# Side-chain swaps in an antibody Fv against a DUF222 protein

The target is a DUF222 domain-containing protein from Pseudoclavibacter, possibly a single domain of it: MSPDIVAARDALHIARLMRAEYLLGVNDAVLTIDDVIRSSRQPARSPLRRIQLRQLLMAQTGTGPKGADLTIERMFDLLELRRPPKRPTIAWLLDERAGGVRLRAFLDARTTSSEPPWPQWPYETTRGKSQ

The starting binder is an antibody Fv: VH: EVQLVQSGAEVKKPGASVKVSCKASGYKSTSGAFYWVRQAPGQGLEWIGEIYVISGYTNFNEKFKSRATLTVDTSTSTAYLELSSLRSEDTAVYYCARLLPFAYWGQGTLVTVSS VL: DIQMTQSPSSLSASVGDRVTITCKASQNIDEFLAWFQQKPGKAPKGLIYSEDNLFSGVPSRFSGSGSGTDFTLTISSLQPEDFATYYCQQDYGLPYTFGQGTKVEIK

Backbone model:
């Protein structure tokens, strides 16, 4: 087996192990999901960007599949997405072309409150104006 | 409560090896990485390396890579740093820590290398 | 290796003073900078990670700012327990590196 093929296979294995270790940290409340999202922006930890938002939410103790799916649906509603991605990842969340709106929507969708964190949150949305 | 408890102070001669232990307690999980950092007397902090608990994968500061070995015993939740071919300039307090953002540090282990 | 340069190396201040410590990276490290506090004979304690996020239990008088290459730790109103040595650390790239430290002393 050539050195290039062996190196690529080892890198994929390390990437999977890194994601698993961070998700376990969330499950044990040693890390928050925000810690994982932030860490994924470090070059050495870029493999974390392939974590699905569903996996990230479900790693939290007390969040099951239905709770995670409802949070993601709420995020899509806040973004007013008609054709949302089927399996949004941290990479999708952090896409700079979105100008940070996806990250803001995800943070809001994770609350139990129907009230925005500020009057025009995330911007001047229909939810903020329906009052 | 999360704690990192390190082994006691060591006195070594040049050319010897030392093995410092770091036992984690109060964790619900063994996931993540252990950092190793040292501080020579009156000096700043120097990163030695890290080890991921589940995989055993390591990253080293190249300065130490040829002399340092990192291991983890998952059954006891204990990380180990072994530093070989000791010199007087290796005299330092050796710390274990969890990888950021954990901010948990062991109490330190003084290693003195002298003739 | 990414070099981290702190200034000043030491400073004297009184309780209640506003204290500012700077840290400069030899290359862009984005926001991946942490601040630690160390008292004599003790292990370091985390204050701030990712440039401006406080570790749990750290008083709000500590704040971080900056990005890229120039970073600042501010203590808005110095307290008796804040006399210590402060270190910055980058975790953008390997090897992770620390600044030389800044000792904050009683005037």
């Amino acid at each position: 087996m050539s050195p290039d093929i062996v190196a690529a296979r080892d890198a994929l294995h390390i990437a999977r192990l890194m994601r698993a270790e961070y998700l376990l940290g969330v499950n044990d409340a040693v890390l928050t999901i925000d810690d994982v999202i932030r860490s994924s922006r470090q070059p050495a930890r870029s493999p974390l960007r392939r974590i699905q938002l569903r996996q990230l939410l479900m790693a939290q103790t007390g969040t099951g599949p239905k709770g995670a799916d409802l949070t993601i649906e709420r995020m899509f509603d806040l973004l007013e997405l008609r054709r949302p991605p089927k399996r949004p990842t941290i990479a999708w969340l952090l896409d700079e072309r979105a100008g940070g709106v996806r990250l803001r929507a995800f943070l809001d969708a994770r609350t139990t409150s129907s009230e925005p964190p500020w009057p025009q949150w995330p911007y001047e949305t229909t939810r903020g104006k329906s009052q | 409560e999360v704690q990192l408890v390190q082994s006691g102070a060591e006195v070594k001669k040049p050319g010897a090896s030392v093995k410092v232990s770091c036992k984690a307690s109060g964790y619900k999980s063994t996931s993540g990485a252990f950092y190793w950092v040292r501080q020579a007397p009156g000096q700043g902090l120097e990163w030695i390396g890290e080890i991921y608990v589940i995989s055993g994968y390591t990253n080293f500061n190249e300065k130490f890579k040829s002399r340092a070995t990192l291991t983890v015993d998952t059954s006891t939740s204990t990380a180990y740093l072994e530093l070989s071919s000791l010199r007087s300039e290796d005299t330092a307090v050796y710390y274990c820590a969890r990888l950021l953002p954990f901010a948990y540090w062991g109490q330190g282990t003084l290693v003195t290398v002298s003739s | 290796d990414i070099q981290m340069t702190q200034s000043p190396s030491s400073l004297s201040a009184s309780v209640g003073d506003r204290v500012t410590i700077t840290c400069k990276a030899s290359q862009n490290i984005d926001e991946f900078l942490a601040w630690f506090q160390q008292k004599p004979g003790k292990a370091p304690k985390g204050l701030i990670y990712s440039e401006d996020n406080l570790f749990s239990g750290v008083p709000s008088r500590f704040s971080g700012s900056g990005s890229g290459t120039d970073f600042t730790l501010t203590i808005s109103s110095l307290q008796p327990e804040d006399f210590a040595t402060y270190y910055c650390q980058q975790d953008y790239g390997l090897p992770y590196t620390f600044g030389q430290g800044t000792k904050v002393e009683i005037k």

Numbering runs sequentially along each chain. Binder residues are labelled VH or VL, and all others belong to the target. Every structure and binding effect here comes from a model's predictions, not from measurement.

## The site

The site is largely helical. VH faces the target's hydrophobic Ile14, Leu17, Leu24, Val30 and Leu31, interspersed with acidic Glu21, Asp28 and Asp35. VL faces Arg41 and the loop from Gln42 to Arg45. Each candidate is built on the current lead, initially the starting Fv, and compared with it.

## VH S31G/I54D

VH Ser31, in CDR-H1, rests against Leu24. VH Ile54, in CDR-H2, packs on Glu21 and hydrogen-bonds to it through the backbone.

Scored against the current lead, this candidate is predicted to bind worse. The model cannot place it reliably. An aspartate beside Glu21 may be repelled, while glycine gives up side-chain packing, but the effects cannot be separated.

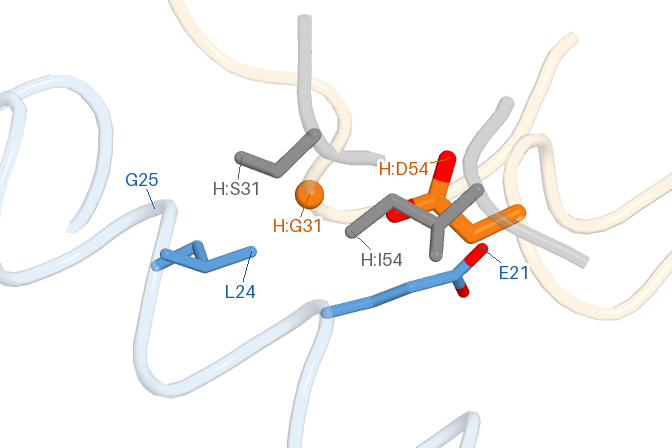
VH I54D and S31G near target Glu21, Leu24 and Gly25, with old side chains gray, new ones orange and target residues blue. These views use one predicted model apiece and draw its polar contacts as dashes; the description keeps to bonds found in a majority of the models.

## VH K28S/S55H

VH Lys28 only grazes Asp28. VH Ser55 packs on Leu17 and makes a backbone hydrogen bond to Glu21.

In the model, this variant engages the target less strongly than the current lead. No dependable binding geometry emerges, so contacts cannot explain the loss or assign it to either swap.

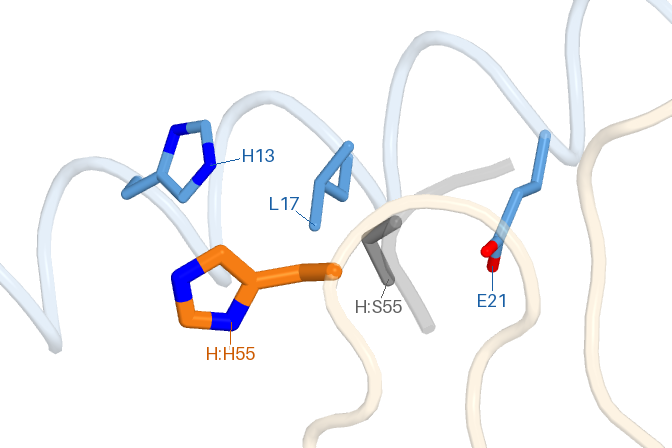
VH S55H with target His13, Leu17 and Glu21.

## VH S55T

This swap adds a methyl group to VH Ser55, the residue contacting Leu17 and Glu21.

With S55T, the binder is expected to track the current lead closely, and serine stays. Threonine keeps the existing contacts and also packs on Glu21. The methyl apparently fits without contributing much.

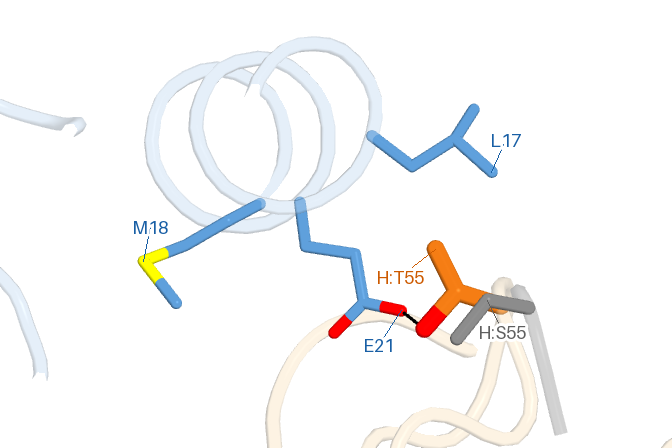
VH S55T with target Leu17, Met18 and Glu21.

## VL Y92W

VL Tyr92, in CDR-L3, lies against Pro43.

Predicted binding improves, and this candidate becomes the current lead. Tryptophan also packs on Pro43. Aromatic faces generally pair well with proline rings, but the unchanged contact does not explain the gain.

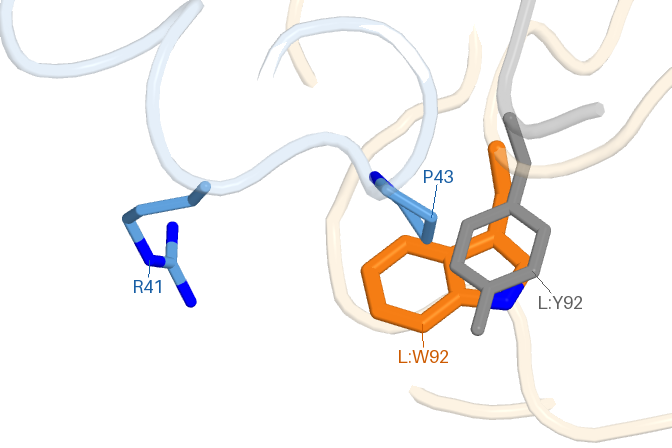
VL Y92W with target Arg41 and Pro43.

## VH Y57D

VH Tyr57, in CDR-H2, covers Ile14.

The variant is modelled as engaging the target more weakly than the current lead, and its placement becomes uncertain. A short, charged side chain is probably a poor cover for isoleucine, since burying a carboxylate means stripping away its water.

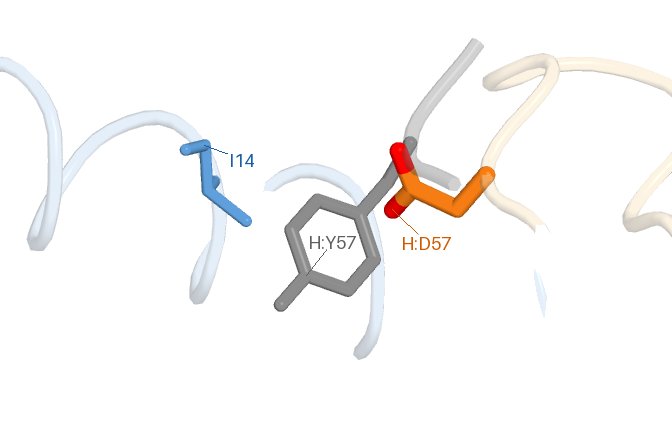
VH Y57D with target Ile14.

## VH Y27P/S55H

VH Tyr27 brushes Val30, while VH Ser55 contacts Leu17 and Glu21.

With this pair, the binder should roughly match the current lead in predicted binding, and neither swap is kept. Histidine packs on Leu17 but loses the Glu21 hydrogen bond, and proline makes no lasting contact. VH Lys28 now reaches Val30, while VH Ser29 releases Asp28 and VH Ser31 releases Leu24. Histidine can thus be accommodated here, which cautions against blaming it alone for the K28S/S55H result.

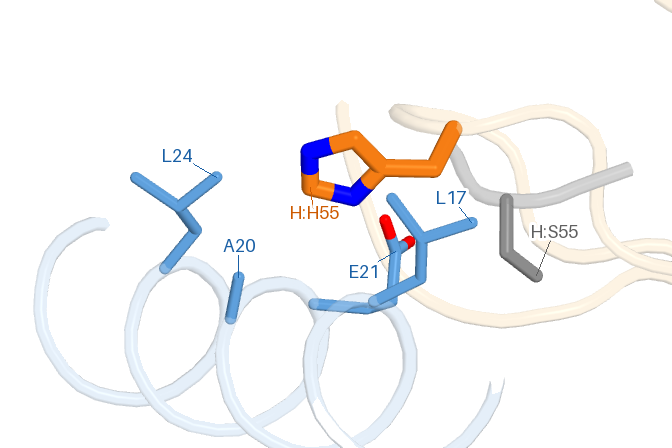
VH S55H with target Leu17, Ala20, Glu21 and Leu24.

## VL F32G

VL Phe32, in CDR-L1, packs against Arg41 and Gln42.

Computed binding falls below that of the current lead, and the model settles on no trustworthy arrangement. An aromatic ring offers these long side chains a flat surface and can attract arginine's positive charge. Glycine likely leaves a gap and may loosen the loop.

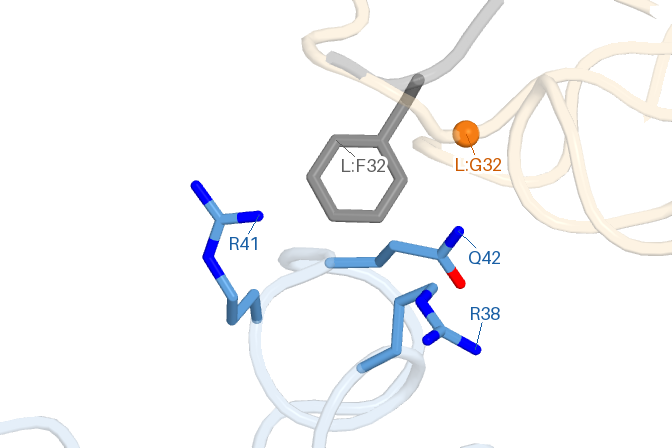
VL F32G with target Arg38, Arg41 and Gln42.

## VH A33L/P101A

In the current lead, neither VH Ala33 in CDR-H1 nor VH Pro101 in CDR-H3 touches the target consistently.

This variant is predicted to engage the target more strongly, so it takes over as the current lead. The leucine just reaches Tyr22 and Arg45, and the alanine makes no stable contact. Nearby, VH Tyr52 gains packing on Met18, while VH Ile54 loses a contact with Leu24. The benefit may come from repositioned loops, and neither swap can be credited alone.

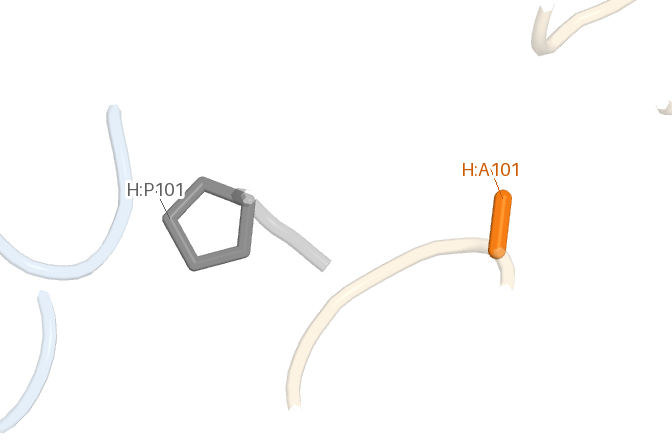
VH P101A, with the old binder laid onto the new pose and no target residue near enough to draw.

## VL D91S

VL Asp91, in CDR-L3, hydrogen-bonds to Gln42 through its backbone.

Carrying D91S, the binder is expected to perform about as well as the current lead, and aspartate stays. Serine makes the same bond, suggesting that the main chain matters more here than the charge.

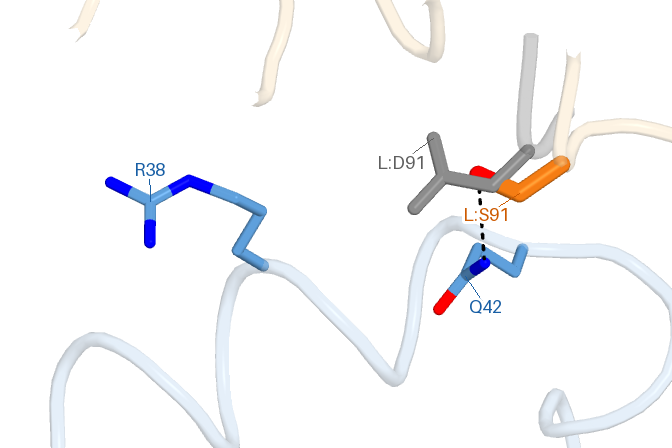
VL D91S with target Arg38 and Gln42.

## VH Y57L

Here leucine replaces VH Tyr57, the ring that covers Ile14.

Predicted binding is equivalent, and the current lead stands. Leucine still packs on Ile14, while VH Ile54 regains Leu24 and VH Ser55 picks up a backbone bond to Glu21. Taken with Y57D, this suggests that the position needs hydrophobic surface, though not necessarily a ring.

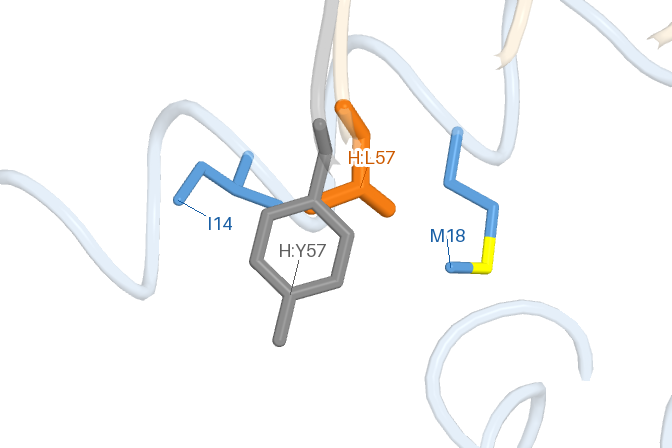
VH Y57L with target Ile14 and Met18.

## VH N59V

VH Asn59, in CDR-H2, makes only glancing contact with Ala44.

The modelled variant engages the target about as strongly as the current lead and is not carried forward. Valine has no persistent contact, VH Tyr52 loses its packing on Tyr22, and VL Tyr96 loses its hydrogen bond to Arg45. Position 59 seems peripheral, though it is unclear why those losses cost so little.

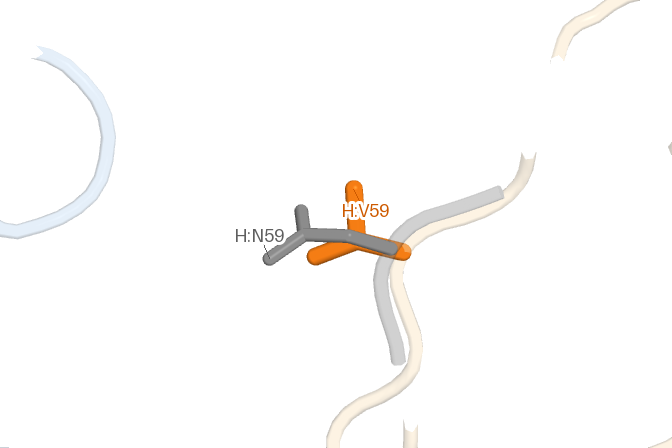
VH N59V, with the old binder superimposed on the new pose and no target residue within drawing range.

## VL W92Y

VL Trp92, which sits on Pro43, reverts to the starting tyrosine.

With W92Y, the binder is predicted to outbind the current lead, and it becomes the new one. Tyrosine again packs on Pro43. Each direction of this swap has now been favored, perhaps because A33L/P101A changed the context or because the predictions vary. Neither ring is established as generally superior.

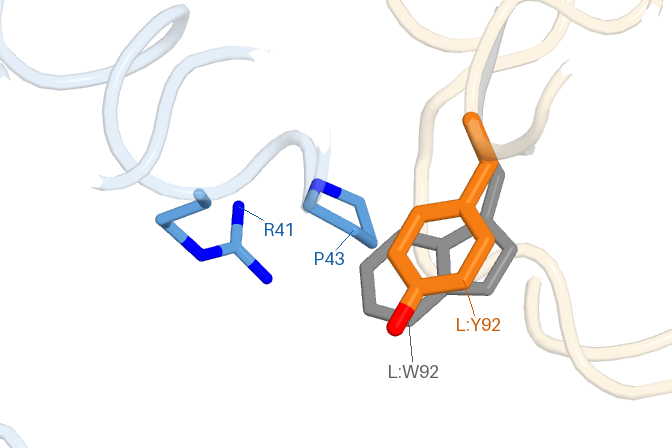
VL W92Y with target Arg41 and Pro43.

## VH I54V/L99G

VH Ile54 packs on Glu21 and bonds to it through the backbone. VH Leu99, in CDR-H3, skims Val30.

Computed binding is better than the current lead's, and both swaps are carried forward. Valine preserves the Glu21 contacts, glycine has no regular partner, and VH Ser29 gains packing on Val30. Trimming bulk may let the loops settle closer, although neither swap is tested alone.

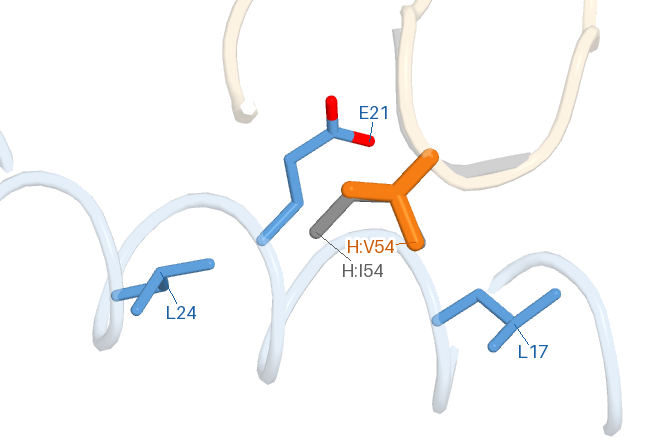
VH I54V with target Leu17, Glu21 and Leu24.

## VL S50G/D91S

VL Ser50, in CDR-L2, touches Arg38, and the backbone of VL Asp91 bonds to Gln42.

The pair is predicted to engage the target as strongly as the current lead, which remains in place. Glycine gives up the Arg38 contact, while the new serine keeps the Gln42 bond. Since D91S alone was also neutral, VL Ser50 probably contributes little.

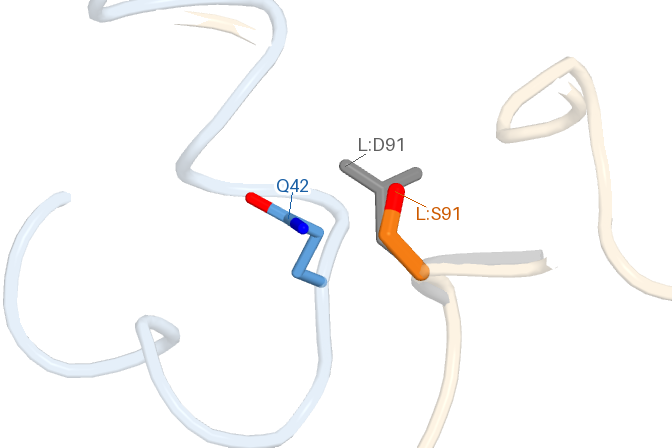
VL D91S with target Gln42.

## VH K28A

VH Lys28 lightly touches Asp28 and Val30.

With K28A, expected binding stays close to the current lead's, and lysine is retained. Alanine makes the same faint contacts, and VL Glu31 gains packing on Arg41. The lysine's charge appears to add little despite the nearby aspartate.

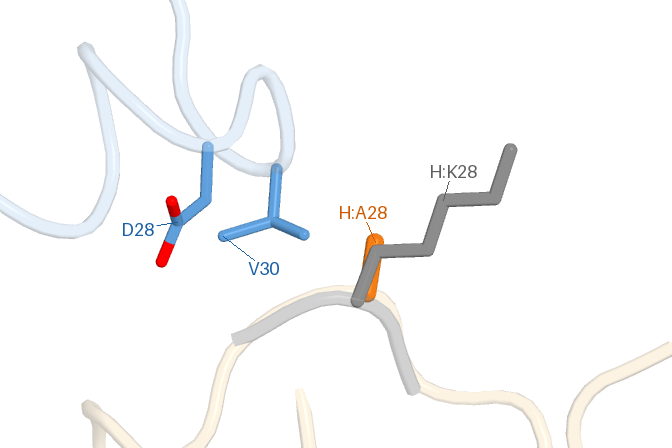
VH K28A with target Asp28 and Val30.

## VH Y52D with VL D91T

VH Tyr52 packs against Met18, Glu21 and Tyr22 and hydrogen-bonds to Arg45. VL Asp91 makes its backbone bond to Gln42.

Against the current lead, predicted binding is far worse. The new aspartate lies close to the like-charged Glu21, and the binder shifts. VH Tyr27 loses Val30, VH Ser31 loses Leu24, and VH Val53 loses its backbone bond to Glu21. Threonine preserves the Gln42 bond, so the missing ring and charge repulsion are the likelier causes, though Y52D is not isolated.

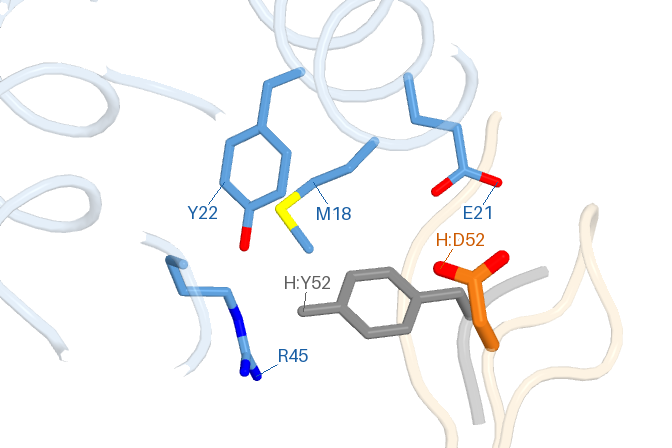
VH Y52D with target Met18, Glu21, Tyr22 and Arg45.

## The resulting design

The best design overall is the one produced by I54V/L99G: VH: EVQLVQSGAEVKKPGASVKVSCKASGYKSTSGLFYWVRQAPGQGLEWIGEIYVVSGYTNFNEKFKSRATLTVDTSTSTAYLELSSLRSEDTAVYYCARGLAFAYWGQGTLVTVSS VL: DIQMTQSPSSLSASVGDRVTITCKASQNIDEFLAWFQQKPGKAPKGLIYSEDNLFSGVPSRFSGSGSGTDFTLTISSLQPEDFATYYCQQDYGLPYTFGQGTKVEIK

It carries VH A33L/I54V/L99G/P101A, with VL back at its starting sequence. It is predicted to bind far better than the starting Fv, and its interface is modelled with confidence.

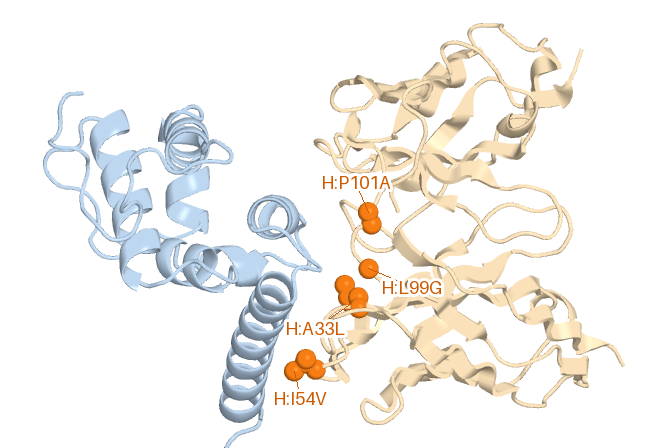
The final complex, with the target pale blue, the binder pale orange and side chains that differ from the start as orange spheres.

## What this target wants

The predictions favor a binder that surrounds Glu21 with hydrogen bonds and uncharged side chains. VH Gly32, Val53 and Val54 bond to it through their backbones, while VH Tyr52 spans Met18, Glu21 and Tyr22 and reaches Arg45. VH position 57 needs hydrophobic cover for Ile14, from tyrosine or leucine.

On VL, the predictions favor keeping Phe32 against Arg38, Arg41 and Gln42, an aromatic ring at 92 on Pro43, and the backbone bond from 91 to Gln42. Acidic residues sit opposite arginines: VL Asp30 pairs with Arg41, VL Glu31 with Arg38 and Arg41, and VH Glu50 with Arg45, although no swap tests these pairings.

The changes that last came in pairs, mostly at positions with little direct contact, so loop fit probably matters too. The predictions argue against stripping the ring from VL 32, placing aspartate over Ile14 and, on the evidence of paired swaps, putting negative charge at VH 52 or 54 beside Glu21.